The binder covers a surface of a lipoprotein from Saprospira that combines a helical face, where acidic and nonpolar side chains lie side by side, with an arginine-rich loop and a hydrophobic segment near the N-terminus. The binder itself is a 94-residue minibinder made of two helices preceded by an acidic tail.

The target sequence is: MPRYIYFLLFLPFFWACQSEQAPSSEAPTLAEPDSLPLPAAAATDSLPIDSLIKDWYKKELGQGYSIRFPKKPRRLRNRSRSKTRYRLEAKTYSLQLTVADLKEEQSYADYQKDKERFYDLVIQDLIMDLDANSREANSINLRAENSFLYLDIYPAHNFRLEGADFQLSGRLIVIGRHLYSLAVVSFNGWTPDVQEVERLFMASLQKELYIE

The starting binder sequence is: DDDDDEDVDPREDIKDLLKKLEKVYERFVKKVEKLEDEFEREVERFLRNPSEGSLKRFLREVAKIKAKFLKQVFIFINLVKMIEYDLKDAIARL

Predicted structure:
Amino acid sequence: MPRYIYFLLFLPFFWACQSEQAPSSEAPTLAEPDSLPLPAAAATDSLPIDSLIKDWYKKELGQGYSIRFPKKPRRLRNRSRSKTRYRLEAKTYSLQLTVADLKEEQSYADYQKDKERFYDLVIQDLIMDLDANSREANSINLRAENSFLYLDIYPAHNFRLEGADFQLSGRLIVIGRHLYSLAVVSFNGWTPDVQEVERLFMASLQKELYIE
Amino acid sequence: DDDDDEDVDPREDIKDLLKKLEKVYERFVKKVEKLEDEFEREVERFLRNPSEGSLKRFLREVAKIKAKFLKQVFIFINLVKMIEYDLKDAIARL
């Protein structure tokens, strides 16, 4: 029997018996409103994102949110009832959106308890999905990550993955009980065209405005 | 308007999820093997020059290895839970 089986059996048992306290500092309480505030761009004559993506296909996501794709994406088969996936494949890149209901996944409490640990889980889950379709095991590496507030209020996390023949730029955004996972995959490096698509796509998740 | 062909044989989803579970297990085993190698190297380092100072260093490095191991266990357990949830959903669709 391999020696690491004994290591696996004893060390977790010892840890469980110690009643370990959570060591993290209290994270700031995140605001999870039902509605986004209007973007500051609505109050200014902004050329950048809204005018650049006005001809892009708008995908309505429910709960009053939408995202933009350069062309109509394909909805991927439902692998889980808690997730919906959309993908657009182009010649040198692909875009993907995954919308996950964190309460259906029974992971919302894990997110609230430790957001950085939750982001680690989501990224590792994506890596395992990508690895399952790869002939070369463990070829995908996390190269960078950072947390921020999307639209100044929504907890979000950027990350970069590097595989054998692709690079992936990802953004996780939590709004209410939903996780929006945006991914841009580059097959031939980050050319200026792909960088522009990435910048626009990653910024295109927004709340639809209501007309009274 | 999202009416793509969503009628997929749940048996294919189950096969994909079991393949994913195998990869999760393989990655965990490789991570643990690396930690065991780190531990063995620290034991060898201590034994080359045993002293009260080198003992303090050894115990500090072992504590880091324990923390890394506990992190890997947490990831493994939760990835397995996520796969179990998806498997139950796929089985319910048989």

In the starting complex, the binder's first helix sets K20 against target D125 and D129, V24 against target M128, and V32 and E36 against target F7. From the second helix, F74 rests on target R117, I75 and L79 on target Q124, and D89 pairs with target R81. All structures and binding effects described here are computed estimates and would need to be confirmed by experiment. Each mutant is compared with the parent sequence, meaning the best design up to that point.

The first mutant carries D2→E, E6→K and E40→D, and its predicted hold on the target is neither tighter nor looser. In the tail, position 2 trades a salt bridge with target K59 for glancing contact with target K72 and R75, while position 6 loses a faint contact with target R77. Position 40, in the first helix, makes no lasting contact either way. These tail interactions appear dispensable, and the parent sequence is kept.

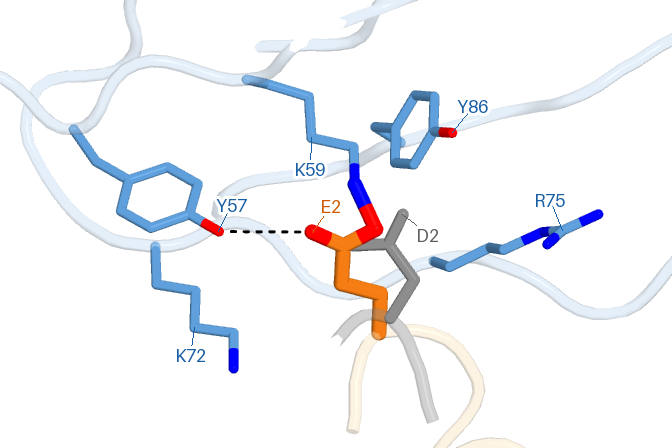
Binder D2→E is shown with target K59, K72 and R75, with the old side chain in gray, the new one in orange and target residues in blue. Dashes in these pictures mark polar contacts in a single prediction; the description keeps to bonds found in a majority of the models.

When introduced into this binder, R27→Q and Y85→K improve predicted binding. In the first helix, Q27 keeps the arginine's hydrogen bond to target Q124 and its contact with target M128, but not its bond to target N138. In the second, K85 only grazes target E104, whose backbone the tyrosine bonds. Binder K23 and K71 gain packing against target D131 and D120, respectively. The direct contacts do not explain the improvement, and neither substitution can be credited alone. Both enter the parent sequence.

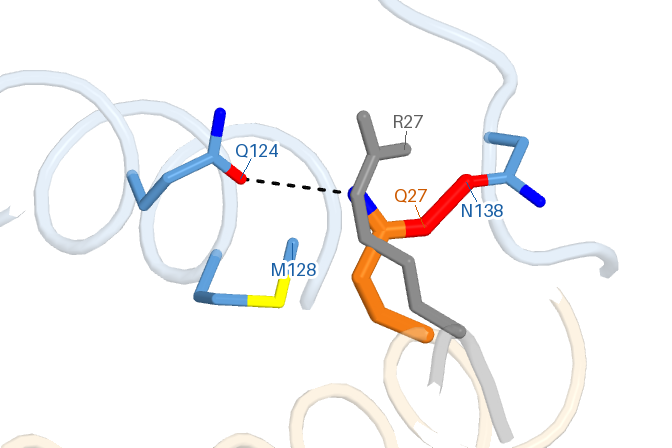
Binder R27→Q is shown with target Q124, M128 and N138.

In essence, D5→S with E26→Y moves predicted binding in neither direction. Tail position 5 gives up a salt bridge with target R75 and leans on target R77 instead. Y26, in the first helix, remains at the fringe near target A137, so its ring probably buries little surface. Neither substitution is retained.

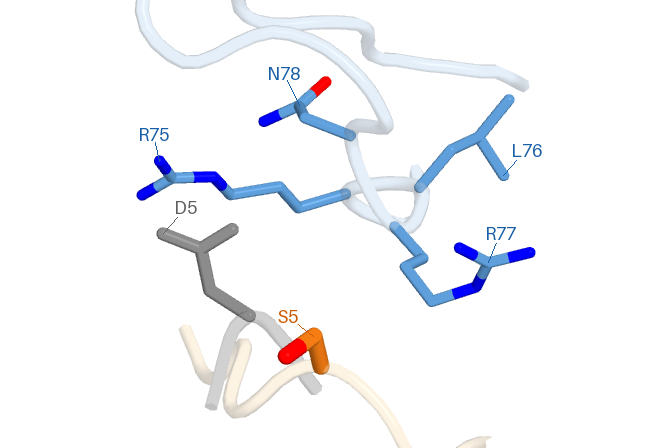
Binder D5→S is shown with target R75, R77 and N78.

The computed outcome for V24→A, L35→V and D37→Y, relative to the parent sequence, is a loss. All three lie in the first helix. Alanine scarcely reaches target M128, against which the valine sits, and Y37 forfeits a salt bridge with target R3, while V35 still meets target F7. Either the thinner nonpolar contact or the missing ion pair could be responsible.

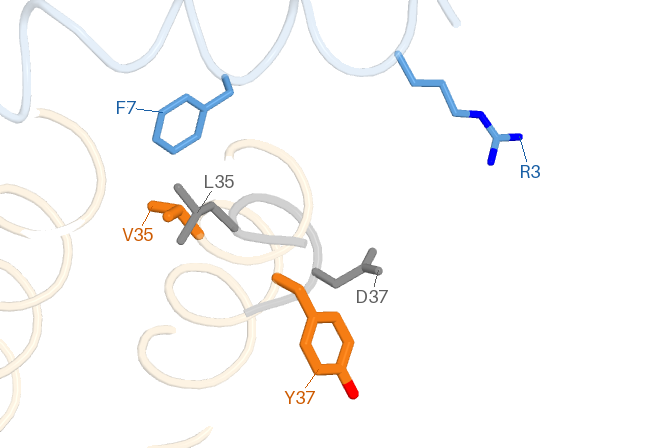
Binder L35→V and D37→Y are shown with target R3 and F7.

The binder with V29→L, L70→I and M82→L is expected to bind about as avidly as the parent sequence, which stays in place. In the second helix, leucine reproduces the methionine's contacts with target L121 and D125, as suits a nonpolar residue of similar size, and position 70 remains outside the interface. Position 29, in the first helix, loses touch with target Y4 at no evident net cost.

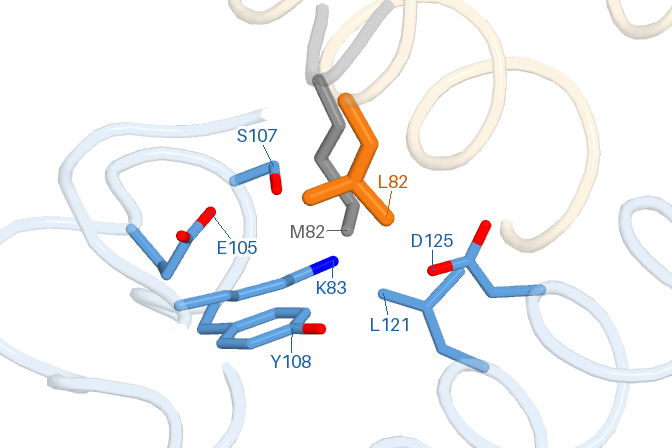
Binder M82→L is shown with target K83, Y108, L121 and D125.

With F39→Y and I75→V, the modelled hold on the target is looser. Y39, in the first helix, gains contact with target F13, and V75, in the second, still meets target Q124. The binder shifts, however, and its Q27 and E36 lose their hydrogen bonds to target Q124 and Y4. That rearrangement may outweigh the new contacts.

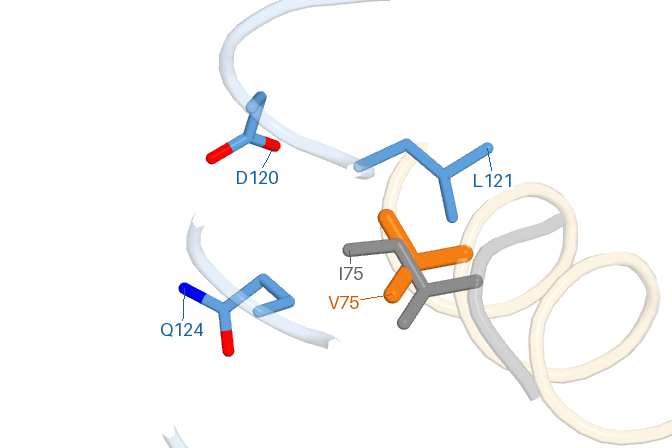
Binder I75→V is shown with target D120, L121 and Q124.

Introduced together, D16→Y and L79→E have no appreciable effect on predicted binding. In a shifted pose, Y16 of the first helix lies against target R79 and A132 and hydrogen-bonds to target D129, where the aspartate hardly engages. E79 bonds to the backbone of target D125 but brings a negative charge close to that residue's carboxylate. A useful ring and an unfavorable charge may cancel, and neither is carried forward.

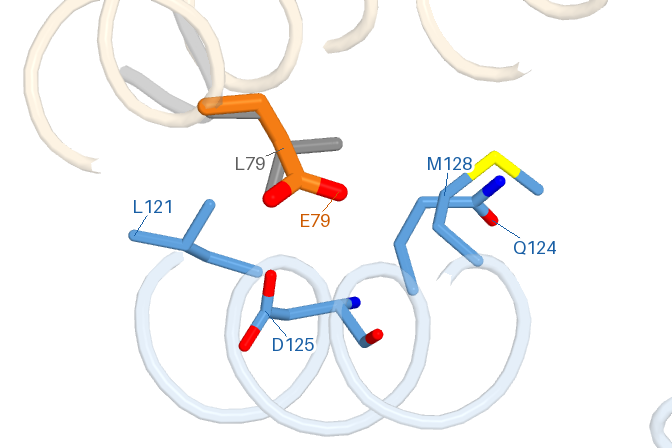
Binder L79→E is shown with target L121, Q124, D125 and M128.

On its own, F74→E pushes predicted binding sharply downward. The glutamate still lies along target R117 and even forms a salt bridge with it, but binder Q27 loses its bond to target Q124 and binder K71 its packing against target D120. An aromatic ring can cover an arginine's flat guanidinium group and aliphatic stem, and an ion pair that is costly to desolvate seems a poor replacement.

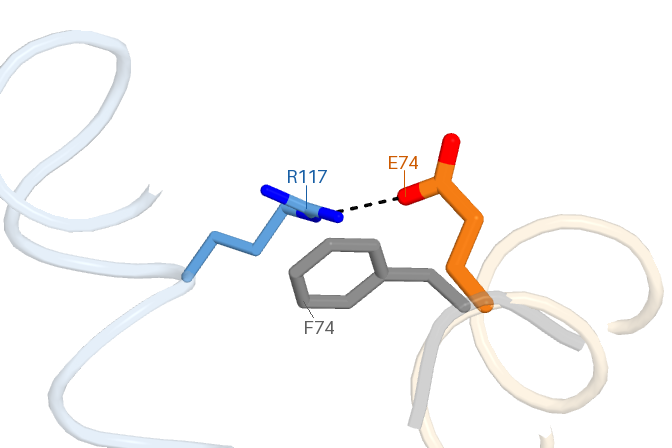
Binder F74→E is shown with target R117.

For D89→Y, the computed outcome against the parent sequence is a gain. Near the end of the second helix, the parent's aspartate only brushes target R81, whereas tyrosine spreads across target R79, S80 and R81. Binder D13 also gains a salt bridge with target R79, and binder D86 settles against target S80. The loop apparently rewards a broad ring more than a small opposite charge. Y89 joins the parent sequence.

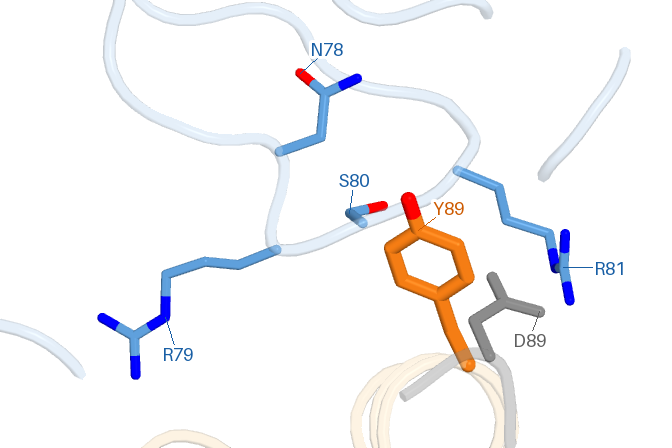
Binder D89→Y is shown with target R79, S80 and R81.

The mutant with E6→D, L79→N and A92→V is predicted to bind far less avidly than the parent sequence. It cannot be placed reliably on the target, so its new contacts are unknown. In the parent, binder E6 and A92 are peripheral, whereas L79 nestles against target L121, Q124 and D125. Losing that leucine is the most plausible cause, although it is not isolated, and glutamate there is tolerated alongside D16→Y.

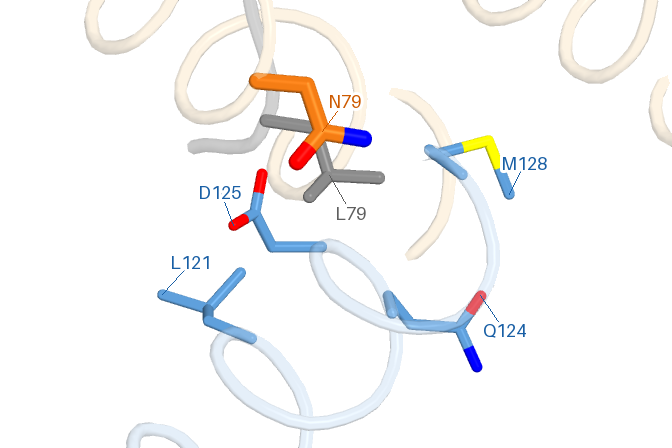
Binder L79→N is shown with target L121, Q124 and D125.

The substitutions D16→N and F74→Q leave the binder with a looser predicted hold. N16 loses the aspartate's salt bridge with target R79, and Q74 only skims target R117, whereas the phenylalanine contacts target D110, R117 and L121. The result agrees with a need for the ring at position 74, though both substitutions may contribute.

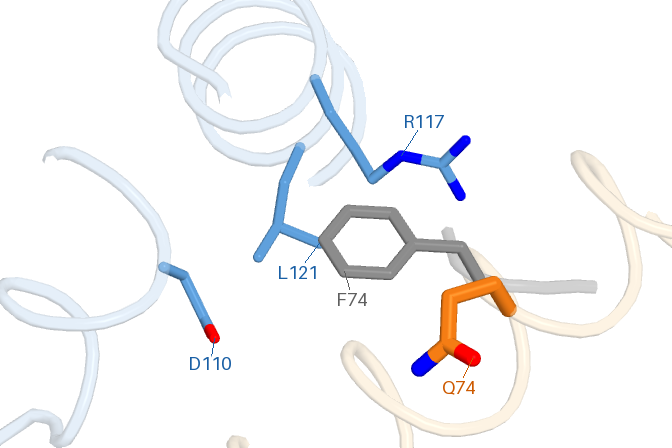
Binder F74→Q is shown with target D110, R117 and L121.

When placed in the parent sequence, V32→I, E36→R and F74→L impair modelled binding. I32 loses contact with target F7, and R36 gives up the glutamate's hydrogen bond to the backbone of target Y4 along with most of its packing. L74 keeps target R117 but not D110 or L121, which suggests that hydrophobicity alone may not replace the ring, although the first-helix losses confound the comparison.

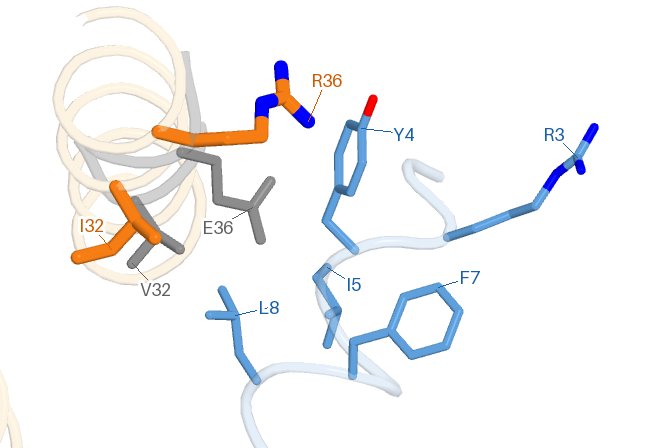
Binder E36→R and V32→I are shown with target Y4, F7 and L8.

Taken together, K85→Y and Y89→D drive predicted binding steeply downward. Both restore starting residues. D89 forms a salt bridge with target R81 but no longer covers target R79 and S80, Y85 makes only faint contacts around that loop and target E104, and the binder shifts. Once more, an ion pair with arginine does not appear to make up for lost aromatic packing.

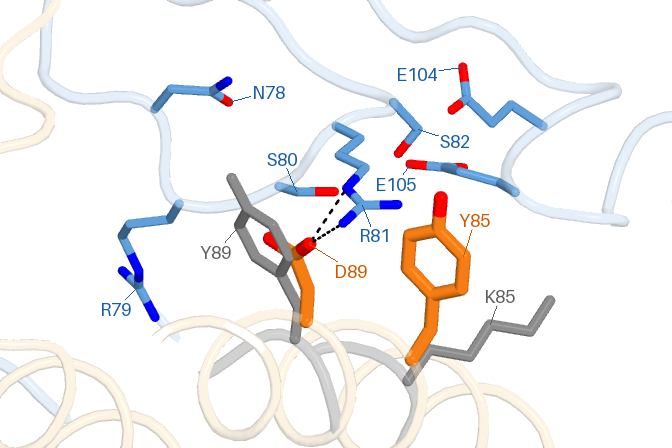
Binder Y89→D and K85→Y are shown with target R79, S80, R81 and E104.

The predicted result of D13→Q, D16→W and E36→Q, compared with the parent sequence, is a gain. Positions 13 and 16 of the first helix surrender their salt bridges to the arginine-rich loop. Instead, Q13 bonds to the backbone of target R79, while W16 lies against target R79, D129 and A132 and hydrogen-bonds to target N133. Q36 retains only light contact near target Y4 and F7, and the pose shifts, with binder D5 engaging target R75 and N78. An indole spanning the target's loop and helix is an attractive explanation, but the gain belongs to the group, and all three pass into the parent sequence.

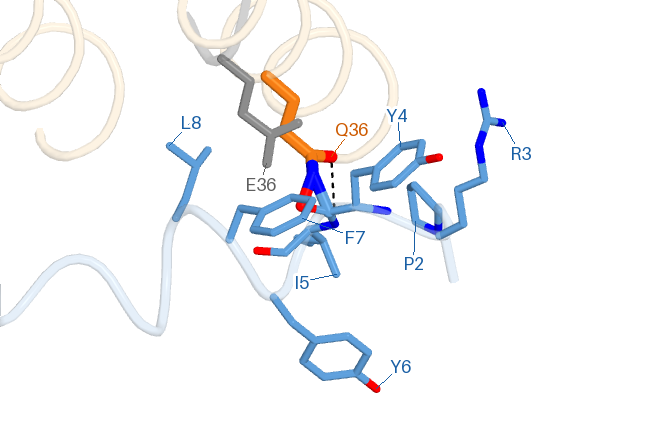
Binder E36→Q is shown with target Y4, Y6 and F7.

A binder carrying D9→N, V43→I and I75→W is expected to bind less avidly than this parent sequence. Positions 9 and 43, in the tail and first helix, have no persistent target contact before or after. W75 keeps target Q124 and adds target D120, so the contacts do not account for the loss.

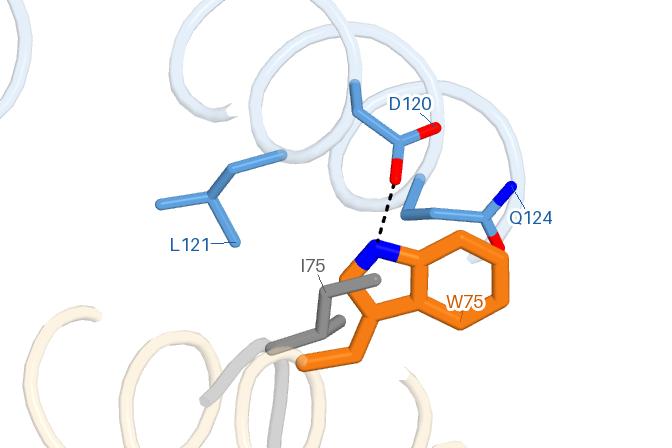
Binder I75→W is shown with target D120, L121 and Q124.

With D3→E, L35→M and F69→L, the computed hold is essentially unchanged, and the parent sequence stands. Tail position 3 moves from target R75 to a salt bridge with target K59, and position 35 is out of contact in both forms. Position 69, in the second helix, exchanges target L8 for target F7 and F14. This hydrophobic segment seems to accept either nonpolar side chain.

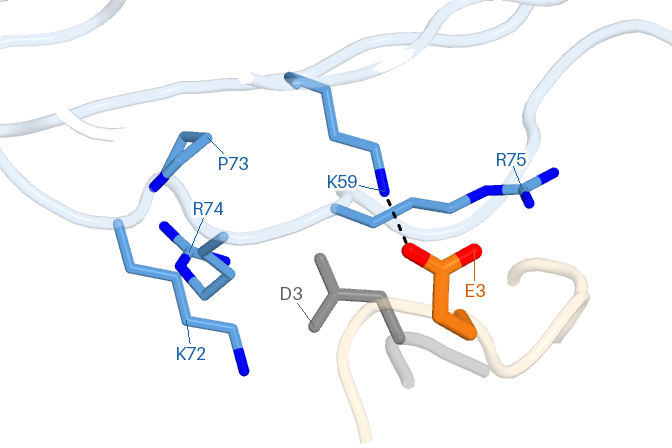
Binder D3→E is shown with target K59 and R75.

Once introduced, W16→Q and K20→R severely impair predicted binding. Glutamine keeps only a slight contact with target N133, abandoning the tryptophan's packing against target R79, D129 and A132. The binder shifts, and its K19 parts from target A132. Because R20 preserves the lysine's salt bridges with target D125 and D129, removal of the indole is the likelier cause.

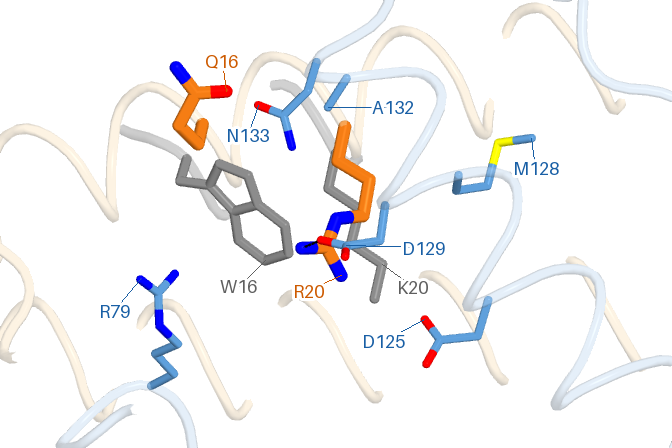
Binder K20→R and W16→Q are shown with target R79, D125, D129, A132 and N133.

By itself, V24→W sends predicted binding far downward. Tryptophan contacts target M128, as valine does, while binder M82 loses target L121 and binder F74 gains it. These modest changes do not explain so large a loss, though the bulky ring may fit poorly where the binder and target helices meet.

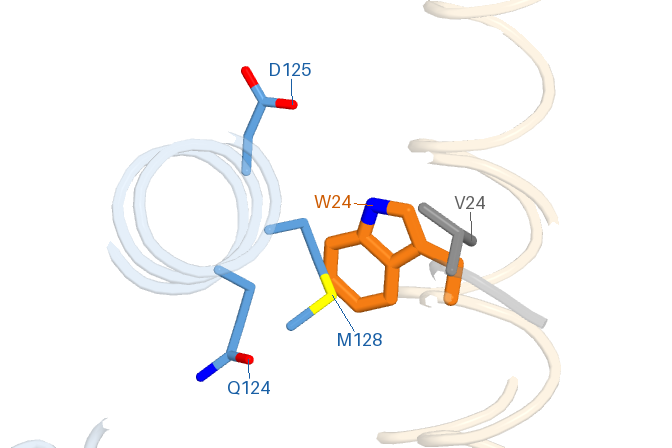
Binder V24→W is shown with target Q124, D125 and M128.

The best design overall carries D13→Q, D16→W, R27→Q, E36→Q, Y85→K and D89→Y. It is predicted to bind far better than the starting binder, and its interface is modelled with confidence.

Its sequence is: DDDDDEDVDPREQIKWLLKKLEKVYEQFVKKVEKLQDEFEREVERFLRNPSEGSLKRFLREVAKIKAKFLKQVFIFINLVKMIEKDLKYAIARL

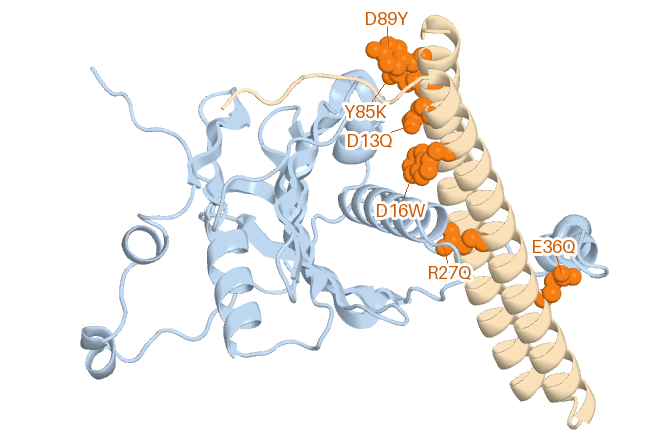
The final complex is shown with the target in pale blue, the binder in pale orange and the side chains that differ from the start as orange spheres.

The predictions favor a binder that lays aromatic side chains against this target's arginines: F74 on target R117, Y89 on target R81, and W16 between target R79 and the helical face. Single substitutions support the first two, while the case for W16 rests on combined mutants. Between these anchors, the favored design presents moderately sized nonpolar residues, with V24 on target M128, I75 on target Q124, and L79 and methionine or leucine at position 82 on target L121 and D125. Binder K20, K23 and K71 meet the acidic residues of that face, and Q13, Q27, Q36 and K85 accompany predicted gains, although none is tested alone.

The predictions argue most strongly against exchanging the aromatic anchors for acidic or smaller polar residues, even where a salt bridge results, and against tryptophan at binder position 24. Combined mutants also caution against alanine at 24, valine or tryptophan at 75, and asparagine at 79. The acidic tail and the contacts with the target's N-terminal segment appear more forgiving, provided the aromatic anchors and the close fit along the helical face are preserved.